The target is a zinc ribbon domain-containing protein from Alphaproteobacteria.

Target sequence: MSLLCQSCGMPFSRSGLAHGHESDGSPSADYCALCYDGGVFLQPAMKRTSMQHLVMHSFEREGWPNAAAWAATRHIAFLKRWRGTKTPQT

Starting nanobody (VHH), numbered sequentially along the chain: QVQLQESGGGLVQPGGSLRLSCAASGDISRFSLMGWYRQSPGKQRELVATIHSSGETAHVYSVKGRFTISRENAKNAWYLQMNSLKPEDTGVYYCHARNRRNQDSWGQGTQVTVSS

Backbone model:
């Protein structure tokens, strides 16, 4: 089991984030319930930069300064979902 | 073909509550996933909460502790209870369902406005 969701970069243990499910109903080792279900991503056409902005926005809604939210989301580019995607990606 | 219809949106003061409902035209036990998304002006549509066919729920970080997704299989409906509403929760809320063939259905959206 990964420590972070390999799509959105949020930690499973610290945030209490549920794992998504594979097509056979088993828990995904890599992806959370907010990103992944039935063996596919909920938003398969989403770009990496869009994911970074969504997660930044979520942190900012909780009072994080913009610079801190930006810094906390740089690692998303290196997660399994986004590896090998440069720009632009659909 | 399953049709989804949202209700319960409106104007509410900060700190207030709203309950959104999504009514499905068919049997929701056939869905693997049900959920709510929202779209604020100038922003991309974002996931808010999901409920899996197992009953397991998940909520995005910014609404955890304030919003609760639930379902009622007998009524072919699911709900979003929104408490402690903030102006930044303003947007169009869409209900969403995914069947076991990974096909998505969407509602038309209901406006939620949080403003004094």
């Amino acid at each position: 089991m990964s420590l972070l969701c390999q799509s959105c970069g949020m930690p499973f243990s610290r945030s209490g984030l549920a794992h998504g499910h594979e097509s056979d109903g088993s828990p995904s080792a890599d992806y959370c319930a907010l990103c992944y279900d039935g063996g596919v991503f909920l938003q398969p056409a989403m770009k990496r930069t869009s994911m970074q902005h969504l997660v930044m926005h979520s942190f900012e809604r909780e009072g994080w300064p913009n610079a801190a939210a930006w810094a906390a989301t740089r690692h998303i580019a290196f997660l399994k979902r986004w590896r090998g995607t440069k720009t632009p990606q659909t | 073909q399953v049709q989804l219809q949202e209700s319960g949106g409106g104007l509410v003061q900060p700190g207030g509550s709203l309950r959104l409902s999504c009514a499905a035209s068919g049997d929701i036990s056939r869905f693997s996933l049900m959920g709510w998304y929202r779209q604020s002006p100038g922003k991309q549509r974002e996931l808010v909460a999901t409920i899996h066919s197992s009953g397991e729920t998940a909520h995005v970080y910014s609404v955890k502790g304030r919003f609760t997704i639930s379902r009622e299989n007998a009524k072919n409906a699911w709900y979003l209870q929104m408490n402690s509403l903030k102006p930044e929760d303003t947007g169009v809320y869409y209900c969403h369902a995914r069947n076991r063939r990974n096909q998505d259905s969407w509602g038309q959206g209901t406006q939620v406005t949080v403003s004094s």

All structures and binding effects described here are model predictions, and experiments might show something different.

The first variant, S32->D in binder CDR1, scores far below the starting design. The original serine forms a hydrogen bond with D37, in a target loop, whereas the variant cannot be placed on the target with confidence. The replacement would bring one carboxylate up against another, so charge repulsion is a likely cause.

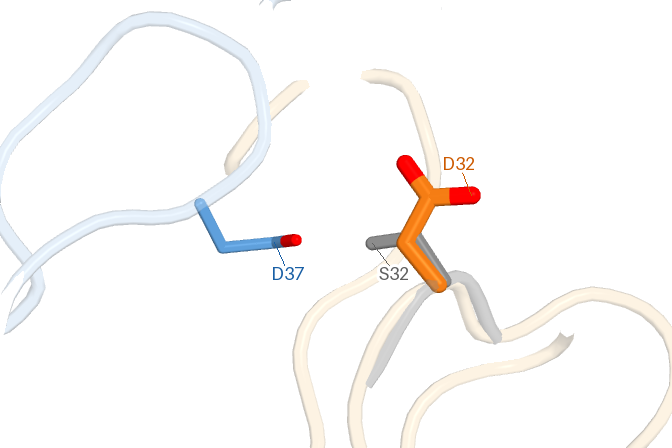
S32->D near target D37, with the variant laid onto the earlier design's pose and, as in all close-ups, the old side chain gray, the new one orange and target residues blue. The close-ups each come from a single predicted structure, whose polar contacts are dashed; a bond that most other predictions lack is treated as absent in the text.

At the same binder position, S32->R is predicted to strengthen binding. In place of the serine's hydrogen bond, the arginine rests against target D37 and forms a salt bridge with it. Together with the aspartate result, this suggests that a complementary charge suits this part of the target. The variant becomes the incumbent, the best design so far and the basis for further replacements.

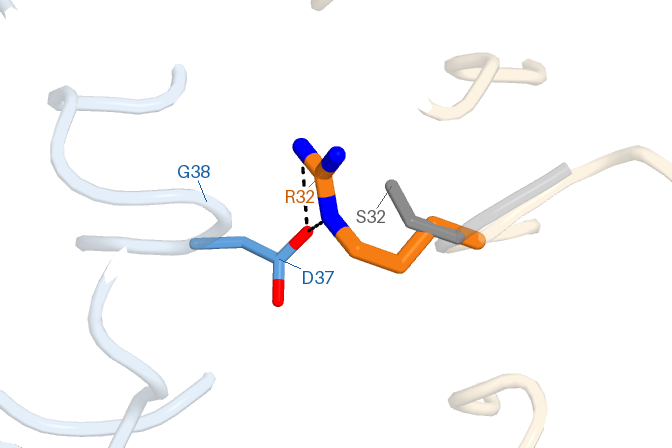
S32->R with target D37 and G38.

Combining L33->R in CDR1 with T50->V in CDR2 gives a variant that scores far below the incumbent. Binder L33 lies against target D37 and L42, while binder T50 only grazes target A33, L34 and L42. The variant has no reliable docking arrangement. Losing the nonpolar contact between the leucines could be responsible, although the two replacements are not tested apart.

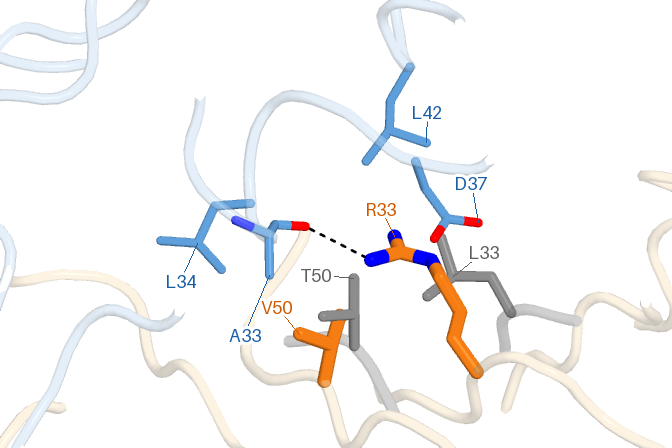
L33->R and T50->V with target A33, L34, D37 and L42.

A variant carrying L33->R, T50->I, H52->L in CDR2 and R98->F in CDR3 is predicted to weaken binding greatly. In the incumbent, binder H52 sits against target H21, and binder L33 and R98 both meet target L42, with T50 at the margin of that patch. The model finds no convincing placement once they are replaced. Making three of these positions more hydrophobic does not rescue a design with arginine at 33, but any of the changes could contribute to the loss.

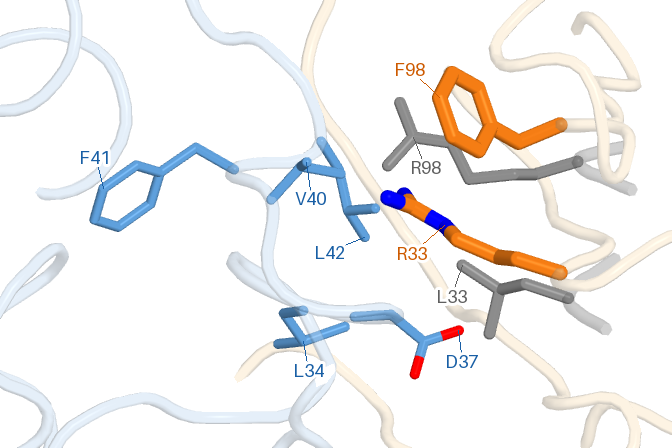
L33->R and R98->F with target L34, D37, V40, F41 and L42.

With T57->S in CDR2 and R98->H, the design falls far below the incumbent. The serine gives up the threonine's faint contact with target A18. The histidine touches and hydrogen-bonds to target D37, but lacks the arginine's contact with target L42. In the framework, binder Y61 also loses target F59, and binder S62 loses both its packing and its hydrogen bond to target S58. A new hydrogen bond thus accompanies a poorer interface overall, perhaps because the nanobody sits differently against the target helix.

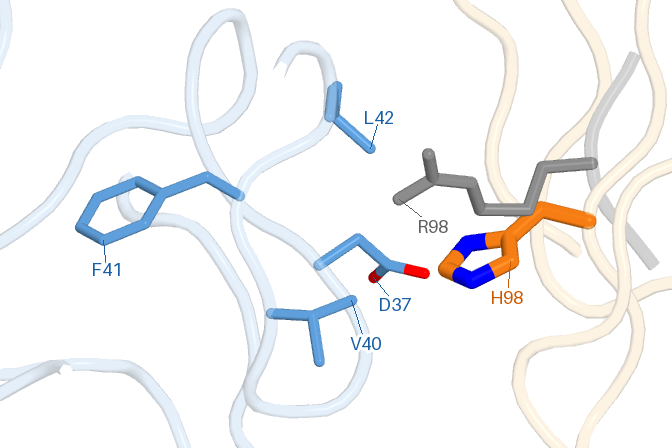
R98->H with target D37, V40, F41 and L42.

On its own, L33->K is predicted to weaken binding sharply. The leucine's contacts with target D37 and L42 give way to a complex that cannot be modelled with confidence. Although the acidic D37 is close by, a positive charge is a poor substitute here. The likely requirement at binder position 33 is a nonpolar surface against target L42, which would also fit the two variants containing L33->R.

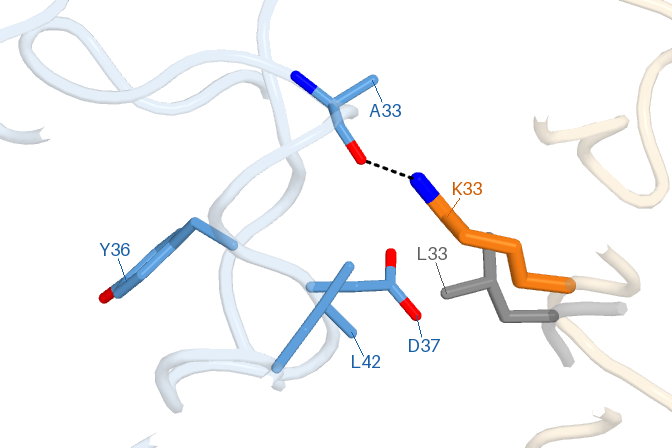
L33->K with target A33, Y36, D37 and L42.

The CDR2 pair H52->S and H59->Y scores below the incumbent. Binder H52 lies against target H21, and the much smaller serine makes no consistent contact. At binder position 59, tyrosine brushes target L34 just as histidine does. Binder R98 gains a hydrogen bond to the backbone of target D37, but binder V60 loses target L34 and binder Y61 loses target M10 and F59. The reduced packing plausibly explains the decline, without showing which replacement causes it.

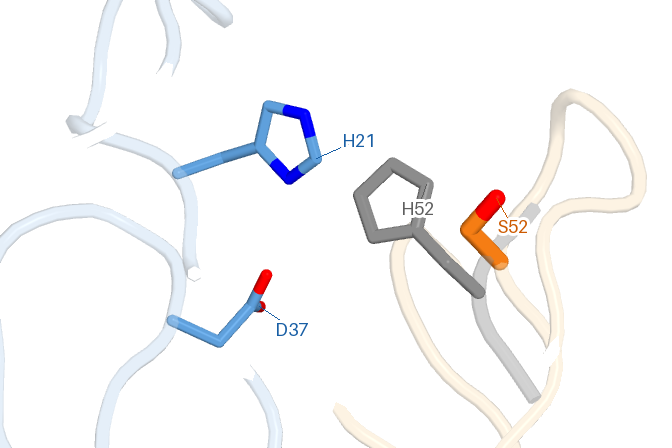
H52->S with target H21 and D37.

H59->F in CDR2, together with N102->R in CDR3, scores above the incumbent. The phenylalanine lightly touches target L17 as well as L34, a nonpolar setting that should suit it. The arginine keeps the asparagine's hydrogen bond to the backbone of target G38 and adds contact with target V40. Elsewhere, binder R32 gains a hydrogen bond to the backbone of target E22, while the contacts of binder L33 with target D37 and binder V60 with target L34 disappear, as does the hydrogen bond from binder S62 to target S58. With such mixed changes, the gain cannot be assigned to either replacement. Both are carried forward in the new incumbent.

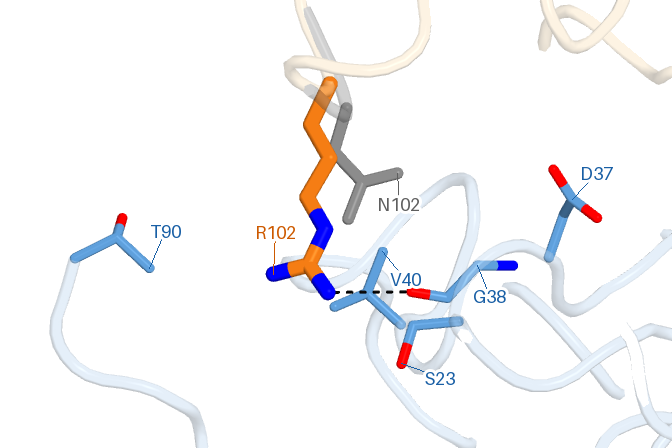
N102->R with target S23, D37, G38, V40 and T90.

The variant S53->E, in CDR2, scores about level with the incumbent. Neither serine nor glutamate makes a lasting contact with the target, which probably explains why the added charge matters so little. The incumbent keeps its serine.

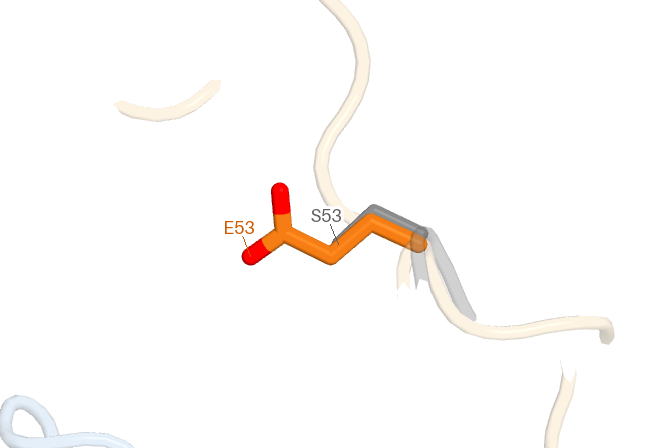
S53->E, with no target residue close enough to be drawn.

R98->L alone is predicted to cause a large loss of binding. In the incumbent, binder R98 both lies against target L42 and hydrogen-bonds to its backbone, and with leucine the binding mode becomes uncertain. Leucine offers a nonpolar surface, but it is shorter and its side chain cannot donate a hydrogen bond. The position appears to need arginine's reach and polar tip as well as its aliphatic stem.

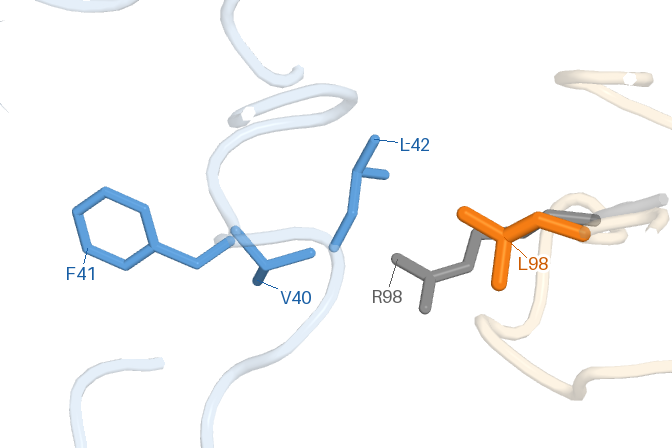
R98->L with target V40, F41 and L42.

Introducing R32->N, the CDR2 replacements E56->Q and A58->M, and R102->Y puts the design far below the incumbent. Binder R32 had provided the salt bridge to target D37 and a hydrogen bond to the backbone of target E22. Binder E56 had hydrogen-bonded to target H21, binder A58 had rested on target L34, and binder R102 had engaged target G38 and V40. No dependable complex emerges for the variant. A neutral asparagine cannot keep the salt bridge, and methionine may crowd a site that fits alanine, but these remain possibilities among several.

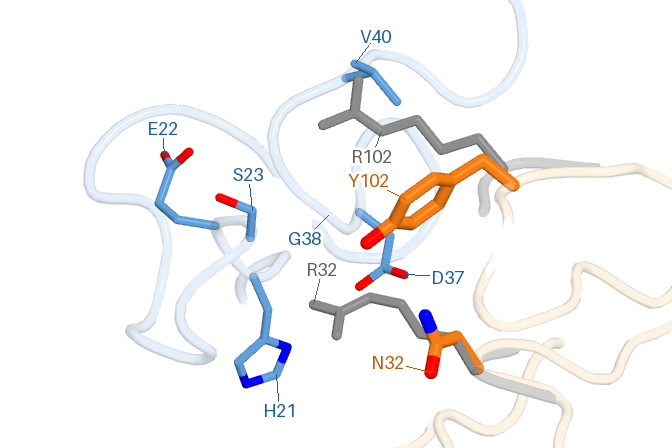
R102->Y and R32->N near target H21, E22, S23, D37, G38 and V40, with the variant laid onto the earlier design's pose.

The variant with L33->I, H52->Y, F59->Y and R102->Y is also predicted to weaken binding greatly. The original binder residues supply packing against target L42 (L33), a hydrogen bond to target D37 (H52), light contact with target L17 and L34 (F59), and contacts with target G38 and V40 (R102). The model cannot settle on a position for this variant. The tyrosines or the altered branching of isoleucine may fit poorly, though the contacts do not identify a cause.

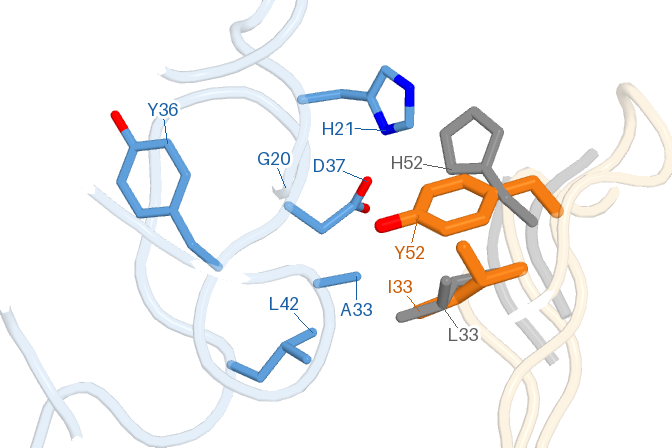
H52->Y and L33->I with target G20, H21, A33, Y36, D37 and L42.

Remodelling CDR2 with H52->Y, T57->G, A58->S and F59->L yields a score far below the incumbent's. These replacements affect the hydrogen bond from binder H52 to target D37, the packing of binder A58 against target L34, and the glancing contacts of binder T57 and F59 with target A18, L17 and L34. The resulting placement is unreliable. Glycine could loosen the segment, and serine puts a hydroxyl beside a leucine. H52->Y is shared with the previous variant, but is isolated in neither.

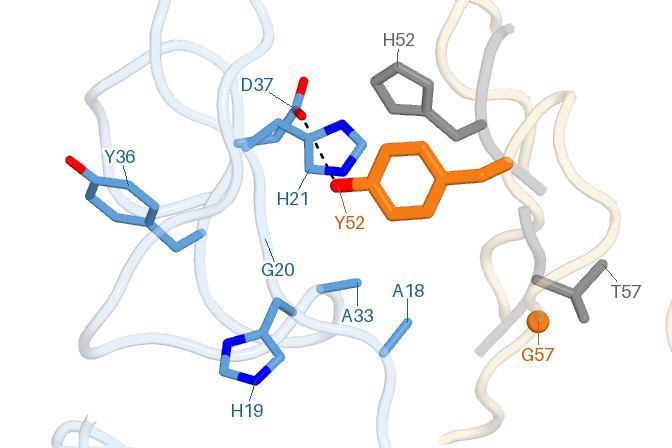
H52->Y and T57->G with target A18, H19, G20, H21, A33, Y36 and D37.

M34->L in CDR1, combined with R102->N, Q103->E and D104->N in CDR3, is predicted to strengthen binding. Binder position 102 returns to its starting asparagine and keeps both the hydrogen bond to the backbone of target G38 and the contact with target V40, so arginine is not needed for either. Binder positions 34, 103 and 104 have no persistent target contact before or after. Binder L33 regains contact with target D37, while the hydrogen bonds from binder R32 to target E22 and from binder H52 to target D37 are lost. The contacts do not readily explain the improvement, which may come indirectly from the shape of the loops. This variant becomes the incumbent, with all four replacements retained.

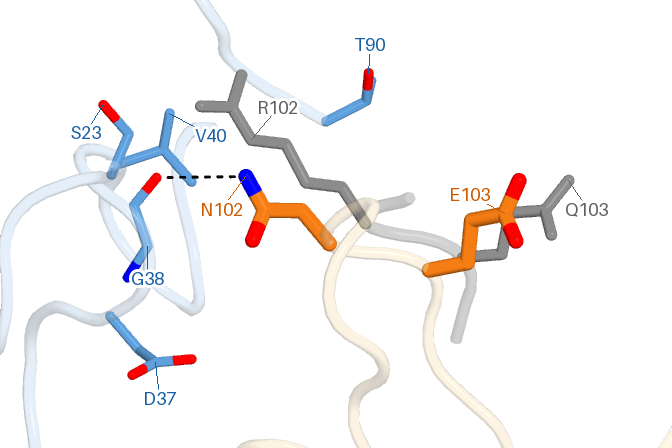
R102->N and Q103->E with target S23, D37, G38, V40 and T90.

A variant with T57->I, A58->I, R98->S and N102->I scores far below this incumbent. Binder R98 now forms a salt bridge with target D37 as well as touching L42, and serine has neither the charge nor the length to do the same. The isoleucines add branched bulk where binder T57 skims target A18, binder A58 meets target L34, and binder N102 engages target G38 and V40. The variant is not docked with any confidence. The change at 98 is a reasonable suspect given R98->L, but the others may add to the damage.

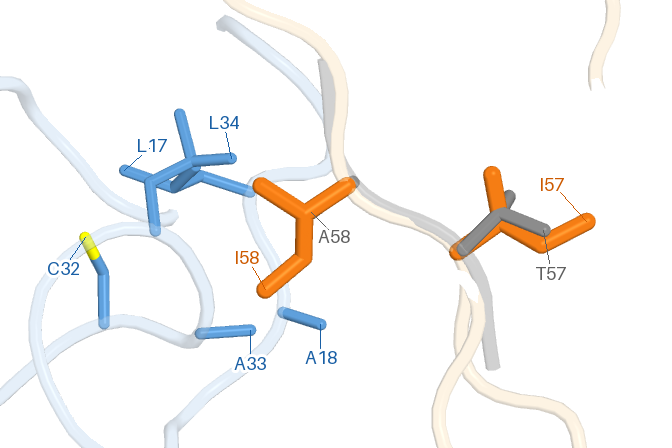
A58->I and T57->I near target L17, A18, C32, A33 and L34, with the variant laid onto the earlier design's pose.

The single replacement R32->Y is predicted to weaken binding severely. Arginine lies along target D37 and pairs with its charge, whereas tyrosine leaves the complex poorly defined. Loss of the salt bridge is probably only part of the reason, since the starting design docks with a neutral serine here. The bulky, rigid ring may also be hard to accommodate beside this loop.

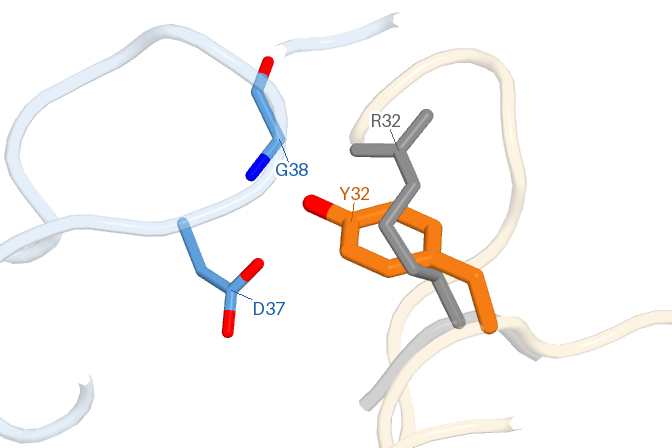
R32->Y with target D37 and G38.

Together, R32->K, E56->Y, F59->R and R98->K score far below the incumbent. Both original arginines form salt bridges with target D37, binder E56 lies against target A18, and binder F59 brushes target L17 and L34. Although the lysines preserve the positive charges, no trustworthy binding mode is found. Lysine may not reproduce arginine's hydrogen-bonding geometry, but the ring at 56 or the charge introduced near the target leucines could equally be responsible.

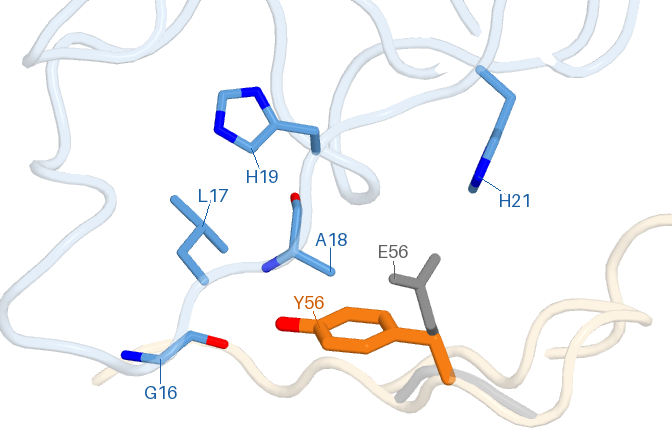
E56->Y near target G16, L17, A18, H19 and H21, with the variant laid onto the earlier design's pose.

For R98->I, the prediction is much weaker binding. Isoleucine loses the salt bridge to target D37 and makes only marginal contact with target L42. Binder Y37 gains contact with target Q43, but binder H52 parts from target H21 and binder Y61 from target M10 and F59. As with leucine, a purely hydrophobic side chain cannot stand in for R98, and the distant losses suggest that this arginine helps set the orientation of the whole nanobody.

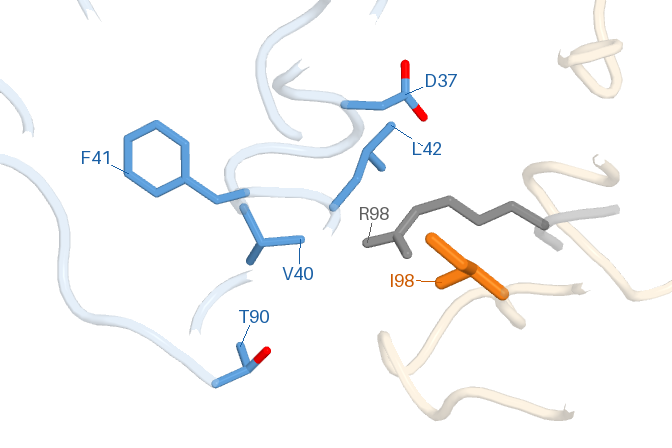
R98->I with target D37, V40, F41, L42 and T90.

The combination R32->T, E56->M, T57->G and R98->G scores far below the incumbent. It removes both arginines that pair with target D37, takes away the side chain that meets target L42 from position 98, and alters binder E56 and T57 beside target A18. The model gives no credible arrangement for the complex. The result agrees with the single replacements at 32 and 98, and says little about 56 and 57 individually.

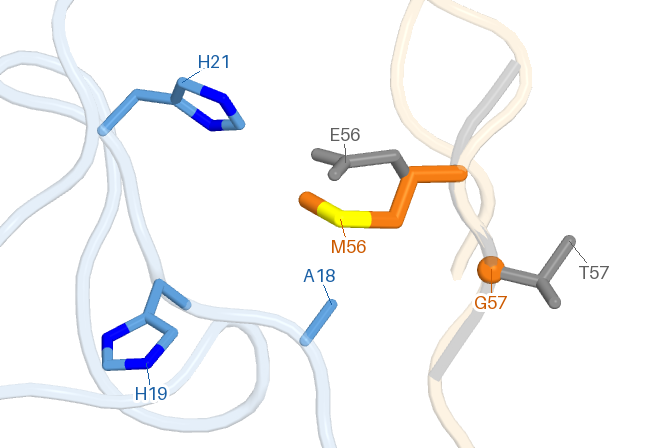
E56->M and T57->G near target A18, H19 and H21, with the variant laid onto the earlier design's pose.

The best design overall is the incumbent, which differs from the starting nanobody by S32->R, M34->L, H59->F, Q103->E and D104->N. It scores far above the start, and its interface is predicted with confidence. Of these replacements, only S32->R is shown to help on its own.

Final sequence: QVQLQESGGGLVQPGGSLRLSCAASGDISRFRLLGWYRQSPGKQRELVATIHSSGETAFVYSVKGRFTISRENAKNAWYLQMNSLKPEDTGVYYCHARNRRNENSWGQGTQVTVSS

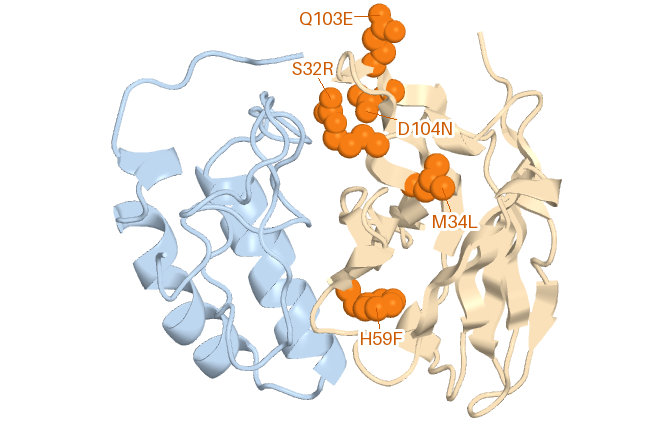
The whole final complex, with the target in pale blue, the binder in pale orange and the side chains that differ from the start as orange spheres.

The predictions favor a binder that meets the target loop from D37 to L42 with both positive charge and nonpolar packing. Arginines at binder positions 32 and 98 pair with target D37, while leucine at binder position 33, along with R98, covers target L42. At binder position 102, either asparagine or arginine can hydrogen-bond to the backbone of target G38 and touch V40. In CDR2, the favored design keeps H52 against target H21, E56 against target A18 and the small A58 against target L34, although these positions are varied only in combinations.

The framework supplies the rest of the modelled interface, mostly along the helical target residues from S50 to E62. Binder Q44 engages target S50 and L54, the aromatic binder Y61 lies against target M10, F59 and E62, and binder S62 meets target S58 and R61. Binder E46 and K86 form salt bridges with target R61 and E62, respectively, and binder L47 touches target L34. None of these binder residues is replaced, so their importance is inferred from the structure.

The predictions disfavor aspartate or tyrosine at binder position 32, lysine and probably arginine at 33, and leucine or isoleucine at 98. They also argue for caution with any change that costs the packing of binder Y61 against the target, even when a new hydrogen bond appears elsewhere.